Target, the 3-hydroxyacyl-[acyl-carrier-protein] dehydratase FabZ from Planctomycetaceae: MPAEPLFDYKRFNYDKPLYDLNEIRKMNAQRHEMEQLSGIVWIDEAQQGIIGFRDYTDDEFWIKGHMPGFPLLPGVLLCESAAQLAAFFVRKHNLLKAGDFMGFGGMDEIRFRQAVFPPNRVIFIAKGIRIRPRVVAQFRIQAYVNDTLAMEGSLLGVPISRKENL

Starting nanobody, numbered sequentially along the chain: QVQLVESGGGLVQAGGSLRLSCTASGYVSLDQYAAWYRQAPGKERELVAAINRGDLLFYADSVKGRFTISRDNTKNTVSLQMDSLKPEDTAVYYCNARDRGPNRSRIRDFWGQGTQVTVSS

Computed backbone of the complex, before any changes:
Amino acid sequence: MPAEPLFDYKRFNYDKPLYDLNEIRKMNAQRHEMEQLSGIVWIDEAQQGIIGFRDYTDDEFWIKGHMPGFPLLPGVLLCESAAQLAAFFVRKHNLLKAGDFMGFGGMDEIRFRQAVFPPNRVIFIAKGIRIRPRVVAQFRIQAYVNDTLAMEGSLLGVPISRKENL
Amino acid sequence: QVQLVESGGGLVQAGGSLRLSCTASGYVSLDQYAAWYRQAPGKERELVAAINRGDLLFYADSVKGRFTISRDNTKNTVSLQMDSLKPEDTAVYYCNARDRGPNRSRIRDFWGQGTQVTVSS
Repeated sequence: MPAEPLFDYKRFNYDKPLYDLNEIRKMNAQRHEMEQLSGIVWIDEAQQGIIGFRDYTDDEFWIKGHMPGFPLLPGVLLCESAAQLAAFFVRKHNLLKAGDFMGFGGMDEIRFRQAVFPPNRVIFIAKGIRIRPRVVAQFRIQAYVNDTLAMEGSLLGVPISRKENL
Repeated sequence: QVQLVESGGGLVQAGGSLRLSCTASGYVSLDQYAAWYRQAPGKERELVAAINRGDLLFYADSVKGRFTISRDNTKNTVSLQMDSLKPEDTAVYYCNARDRGPNRSRIRDFWGQGTQVTVSS
């Protein structure tokens, strides 16, 4: 049986997000082809929760090569989108030092349940499991396509400092 | 005004069959993604069947082997053949289409108004 959604994601208007791409850029450093969120529809510090989405079209960088003649969203990009969602959460709530980034510390129990083909919208849900400001942030993550679970697991975010880590 | 029109709903005895049809008009195309959803009273809308580009098919576990989705791009229609109907299939069935929006970075979803399917014991 597919896991239950971590939060009710169906009650939001994805055509009018709470934070659009311009607002995401204020918190997240990714640009250009690495921008893997289209919007955020909900965030709640008390529940340690955030919901966002990505729209996929025929203009994606992977269309030609993954796979030739048969466009298929690379599964690892679902993990990247979920990580960008978690990073927005930690940044929005001042859980990182100024100038730090949330880097990948690990991923656990990742399962891909559904292939995603363009055009499509994928909904990303992240829920904090353990967040220690400026030390580590662990999230349970899910991705849904067409009301069906496409990916689930957990991720571990760790701070990356330009000066301290170089 | 009306971009997706469903038809073919109705009342049927358990074990019977119905064929739903959805016709897209105007600016709506069914060639990239089309789907049937359903919603029973007091329940959330759920995906029943979908046909993606390249005719890649999806079916919910509850309808596999009983329902068949098909698409006719020349008539701009998508159909759902429903066989071996059960009372738990009772719901309003909605046609859904999706395409690439005009700004190329977003998609557009289109929904029909729904057609009632009632399966009696």

All structures and binding outcomes were predicted, and none was tested by experiment.

## Mutant 1

The nanobody received methionine in place of Arg98, lysine in place of Arg106 and arginine in place of Ile107, and ranked lower. Originally, Arg98 hydrogen-bonded to target Asn120 and Asn146, Arg106 formed salt bridges with target Asp15 and Asp55, and Ile107 lay against target Asp55, Asn120 and Arg121. Arg107 may have been repelled by target Arg121, but no reliable pose emerged.

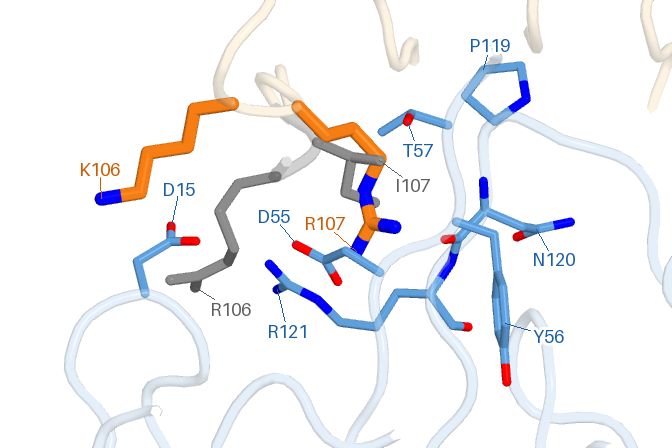
Arg107 and Lys106 (orange; old side chains gray) overlaid on the earlier pose, with target Asp15, Asp55 and Arg121 (blue). Dashes in these pictures mark polar contacts in a single prediction; a bond that most other predictions lack is treated as absent in the text.

## Mutant 2

Methionine in place of Arg53, isoleucine in place of Leu56 and glutamate in place of Arg98 gave a predicted loss. Leu56 had touched target Phe70 and Phe117. The new contacts were uncertain, although methionine could not retain the salt bridge from Arg53 to target Asp58.

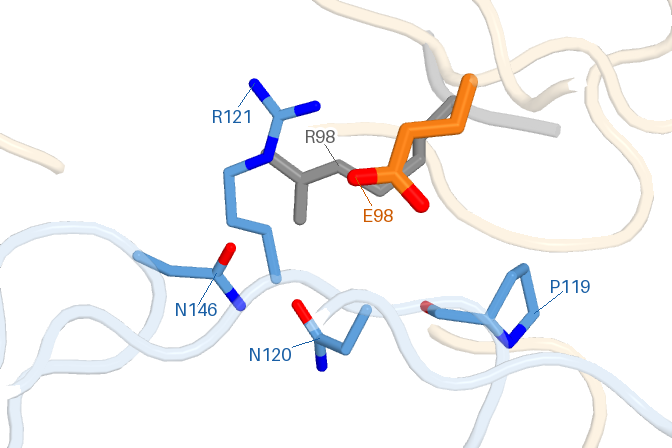
Glu98 overlaid on the earlier pose, with target Asn120 and Asn146.

## Mutant 3

With tyrosine in place of Phe58 and asparagine in place of Arg98, predicted affinity fell. Phe58 had rested against target Gln114, and Arg98 had reached target Asn120 and Asn146. The complex was too uncertain to show which change mattered.

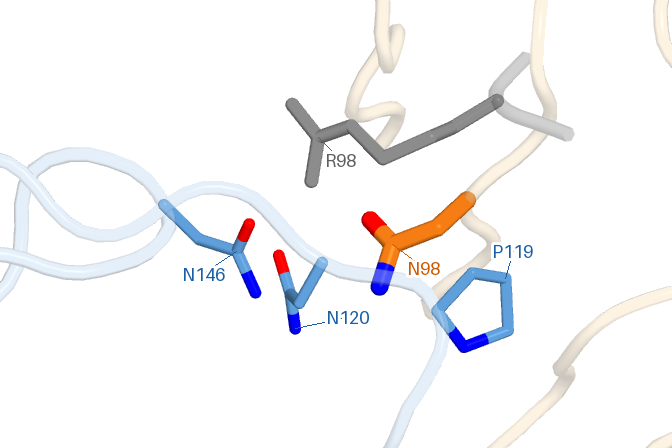
Asn98 with target Pro119, Asn120 and Asn146.

## Mutant 4

Glutamate in place of Tyr33, leucine in place of Asn52 and valine in place of Ile107 came out behind in the prediction. Tyr33 had hydrogen-bonded to target Asn146, and Asn52 had touched target Phe117. No dependable model showed what replaced these contacts.

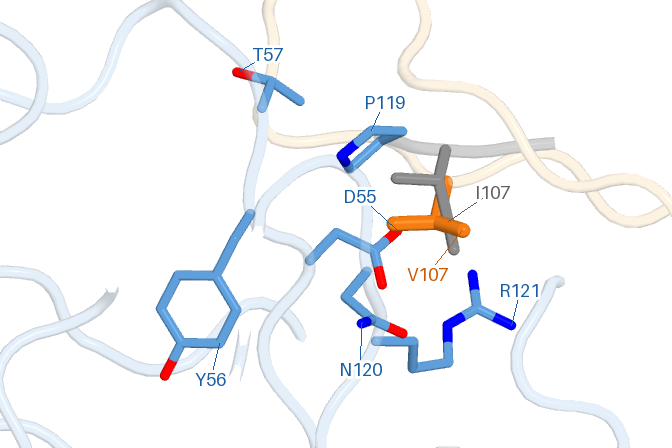
Val107 overlaid on the earlier pose, with target Asp55, Asn120 and Arg121.

## Mutant 5

A mutant with leucine in place of Tyr33 and arginine in place of Pro102 was predicted to bind worse. Leucine lacked the hydroxyl available for bonding to target Asn146, while Pro102 had made no consistent contact. The mutant's placement was unresolved.

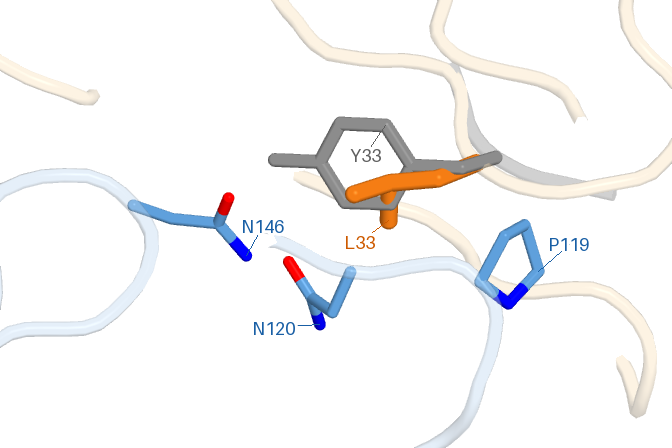
Leu33 overlaid on the earlier pose, with target Pro119 and Asn146.

## Mutant 6

Asparagine in place of Phe58, lysine in place of Arg106 and threonine in place of Ile107 ranked lower. Smaller, polar side chains at 58 and 107 may have weakened packing around target Gln114 and Asp55, although no trustworthy pose confirmed this.

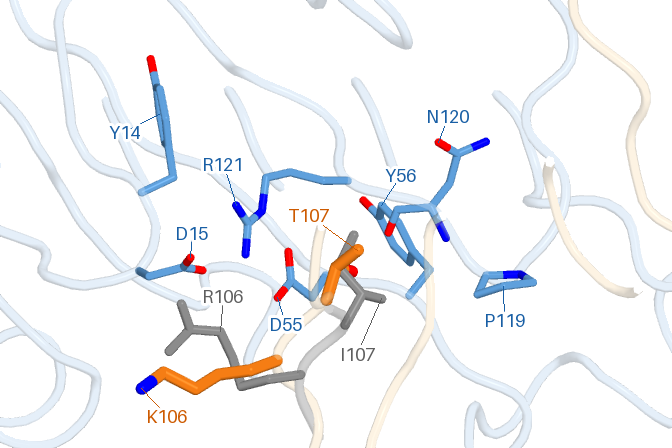
Lys106 and Thr107 overlaid on the earlier pose, with target Asp15, Asp55 and Asn120.

## Mutant 7

Asparagine in place of Arg98, combined with arginine in place of Pro102, produced a predicted loss. Shortening residue 98 may have disturbed its hydrogen bonds to target Asn120 and Asn146, but the new geometry was unclear.

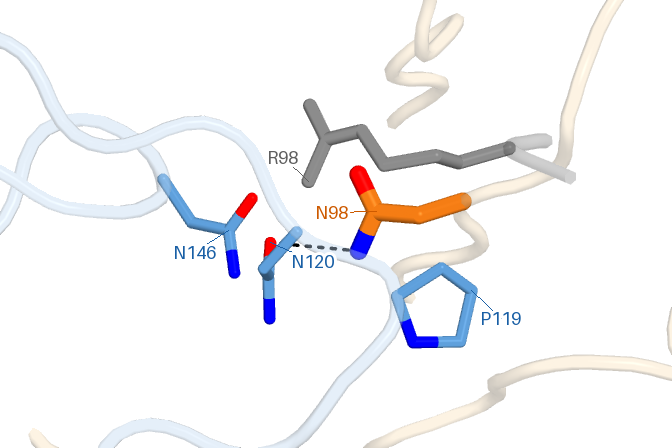
Asn98 with target Pro119, Asn120 and Asn146.

## Mutant 8

With tryptophan in place of Tyr33, leucine in place of Arg53 and valine in place of Ile107, the nanobody came out behind in the prediction. It could not be placed reliably. As in mutant 2, residue 53 lost the charge that had paired with target Asp58.

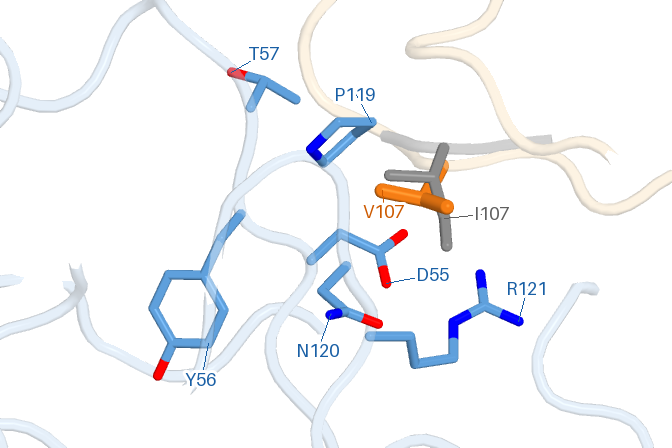
Val107 with target Asp55, Asn120 and Arg121.

## Mutant 9

Arginine in place of Phe58 and glutamate in place of Arg106 lowered predicted affinity. Glutamate would plausibly be repelled by target Asp15 and Asp55, the former partners of Arg106, though the model was too uncertain to show it.

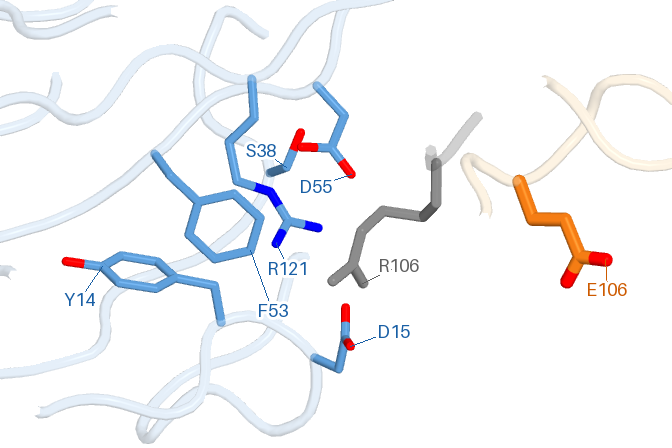
Glu106 overlaid on the earlier pose, with target Asp15, Asp55 and Arg121.

## Mutant 10

Isoleucine in place of Asn52 and glycine in place of Arg98 ranked lower, leaving the starting design as the incumbent. Glycine offered no side chain to target Asn120 or Asn146. Without a credible pose, the effect at target Phe117, beside binder residue 52, was unknown.

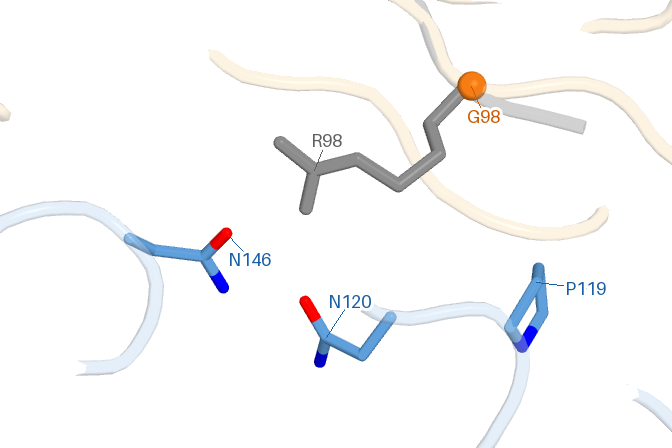
Gly98 overlaid on the earlier pose, with target Asn120 and Asn146.

## Mutant 11

Leucine in place of Tyr33, phenylalanine in place of Leu56 and asparagine in place of Arg98 gave a large predicted gain, and this mutant became the incumbent. Residue 33 left target Asn146 for target Phe117, Pro118 and Pro119, a nonpolar patch suited to leucine. Phe56 met the aromatic target Phe70, and Asn98 kept a hydrogen bond to target Asn146.

The pose shifted. Framework Tyr37 gained hydrogen bonds to target Gln114 and Asn146, while binder Glu44 lost its salt bridge to target Lys10. Leu33 and Asn98 had each appeared in lower-ranked mutants, so the benefit may have depended on Phe56 or on the combination.

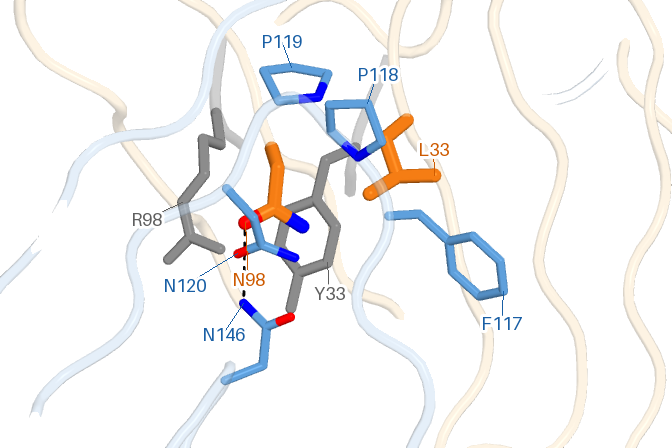
Leu33 and Asn98 with target Phe117, Pro118, Pro119 and Asn146.

## Mutant 12

Asparagine in place of Asp99 and tyrosine in place of Arg104 ranked far lower than the new incumbent. Asp99 had only grazed target Pro119, Arg104 had no stable partner, and the mutant gave no reliable pose. The contacts did not explain the loss.

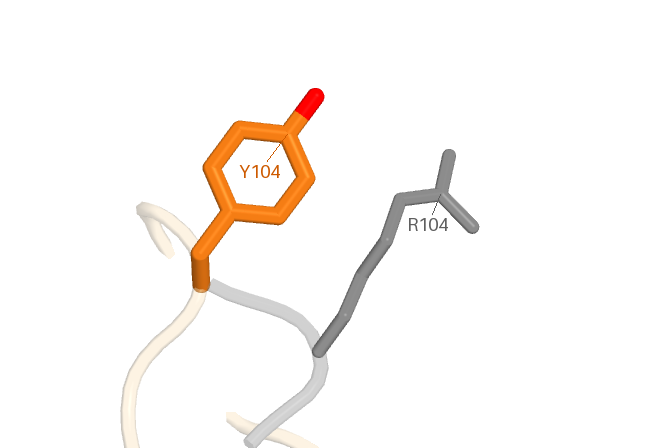
Tyr104 overlaid on the earlier pose, with no target residue near enough to draw.

## Mutant 13

With lysine in place of Leu33 and tyrosine in place of Arg100, predicted affinity fell sharply. Lys33 hydrogen-bonded to target Asn146 but left target Phe117 and Pro118. Tyr100 exchanged a salt bridge with target Asp59 for a hydrogen bond to target Asp58. The pose moved, and the new polar contacts apparently did not compensate for those lost.

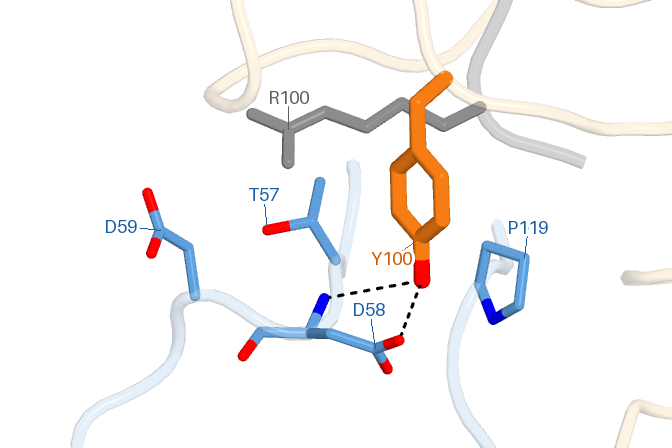
Tyr100 with target Thr57, Asp58, Asp59 and Pro119.

## Mutant 14

Tryptophan in place of Phe56, aspartate in place of Asn98 and tyrosine in place of Ser105 came out far behind in the prediction. Added bulk near target Phe70 or Asp55, or a new charge beside target Asn146, could have been responsible. The binding mode remained undetermined.

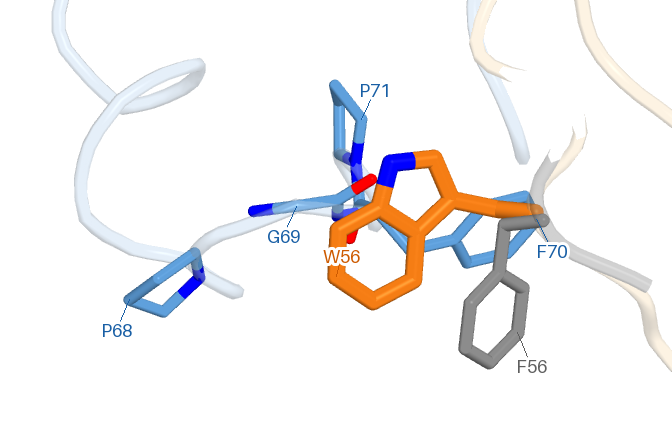
Trp56 overlaid on the earlier pose, with target Gly69, Phe70 and Pro71.

## Mutant 15

Methionine in place of Phe56 and asparagine in place of Ile107 caused a large predicted loss. Met56 still reached target Phe70. Asn107 hydrogen-bonded to the target backbone at Tyr56 and Asn120 but lost contact with target Pro119 and Arg121. The salt bridge from binder Arg100 to target Asp59 also disappeared. Hydrogen bonds seemed a poor exchange for these interactions.

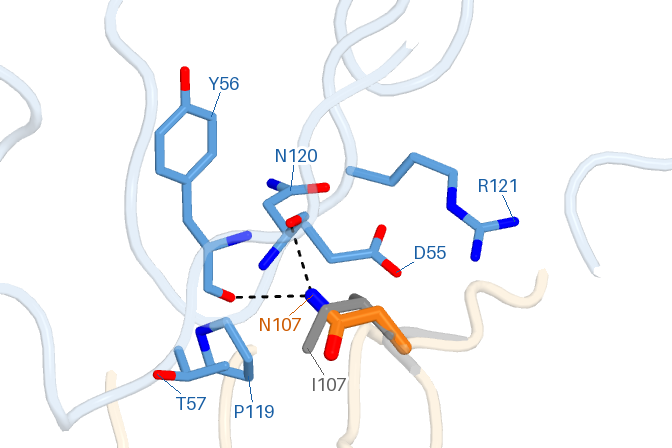
Asn107 with target Asp55, Tyr56, Pro119 and Asn120.

## Mutant 16

With glycine in place of Ser105 and serine in place of Asp109, predicted affinity rose, and both substitutions were carried forward. Ser109 hydrogen-bonded to target Asn146, which Asp109 had scarcely reached. Gly105 gave up a marginal contact with target Asp55, while binder Arg104 and Arg106 gained salt bridges to target Asp59 and Asp15, respectively. Hydrogen bonds from Tyr37 to target Gln114 and from the Ile107 backbone to target Asp55 were lost. Glycine may have let CDR3 rearrange, but neither substitution was tested alone.

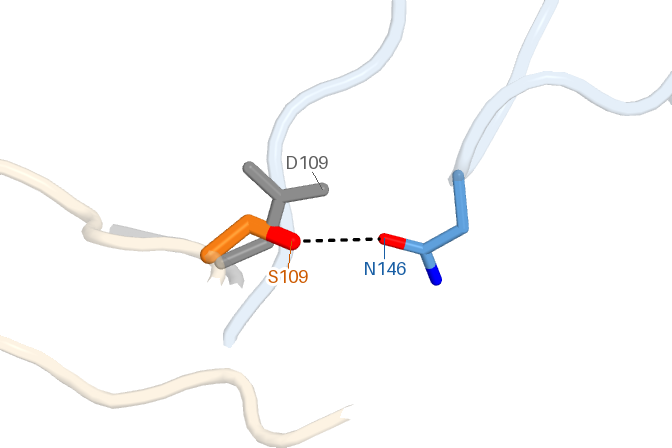
Ser109 with target Asn146.

## Mutant 17

Leucine in place of Arg100 and arginine in place of Pro102 ranked lower than the updated incumbent. Leu100 lay against target Thr57 and Pro119 but could not pair with target Asp59, a plausible cost. Arg102, like the proline, found no lasting partner, although an effect on loop shape was possible.

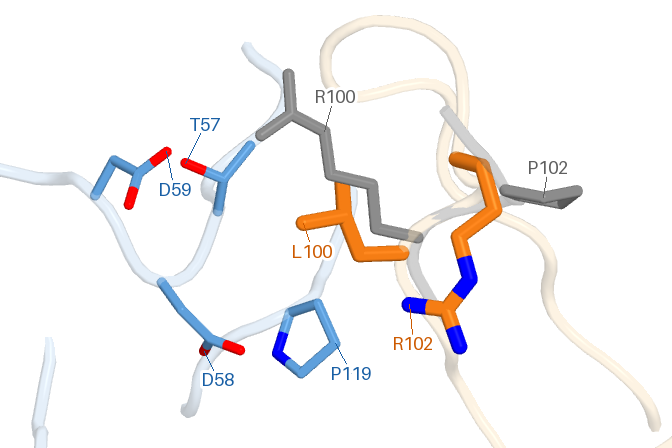
Leu100 and Arg102 with target Thr57, Asp59 and Pro119.

## Mutant 18

Carrying isoleucine in place of Asn98 and leucine in place of Asp99, the nanobody was predicted to bind far worse. Ile98 touched target Pro119, Asn120 and Asn146 but made no hydrogen bond, and Tyr37 no longer packed against target Asn146. Leu99 made no regular contact. The missing hydrogen bond may have mattered, as may removal of Asp99, which mutant 12 also lacked.

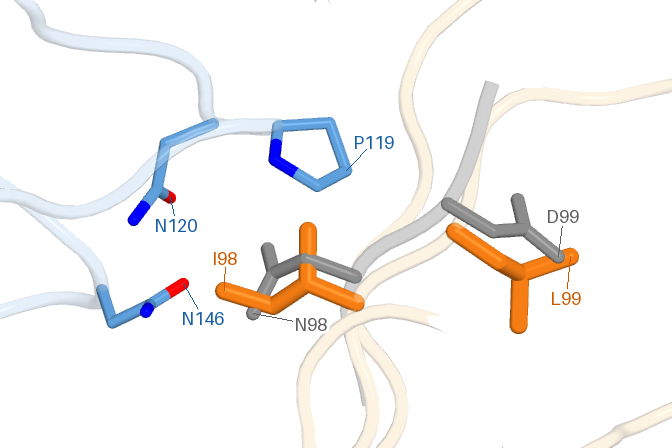
Ile98 and Leu99 with target Pro119, Asn120 and Asn146.

## Final design and target preferences

Mutant 16 was the best design and ranked far higher than the start, with a confidently predicted interface. It carried Leu33, Phe56, Asn98, Gly105 and Ser109.

Final sequence: QVQLVESGGGLVQAGGSLRLSCTASGYVSLDQLAAWYRQAPGKERELVAAINRGDFLFYADSVKGRFTISRDNTKNTVSLQMDSLKPEDTAVYYCNANDRGPNRGRIRSFWGQGTQVTVSS

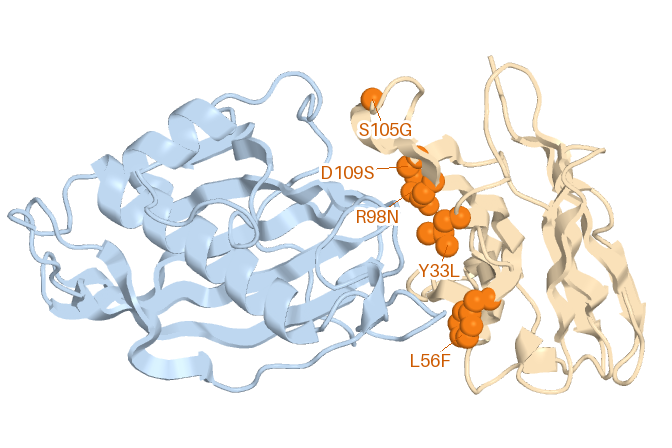
The final complex, with the target pale blue, the nanobody pale orange and side chains that differ from the start as orange spheres.

The predictions favored nonpolar side chains on the target's phenylalanines and prolines: Leu33 on target Phe117 and Pro118, Phe56 on target Phe70, Phe58 on target Phe117, and Ile107 on target Pro119. Around target Asn146 they favored neutral hydrogen-bonding groups, supplied by binder Tyr37, Asn98 and Ser109. The acidic surface was matched by arginines, with Arg53 at target Asp58, Arg100 and Arg104 at target Asp59, and Arg106 at target Asp15.

Because substitutions always came in groups, these preferences were inferences and could depend on context. The predictions disfavored mutants that replaced those arginines, put a charge at binder position 33, made 107 polar, or gave 98 an acidic or nonpolar residue. They also disfavored those replacing binder Asp99 or Pro102, which made little or no contact but may have shaped CDR3.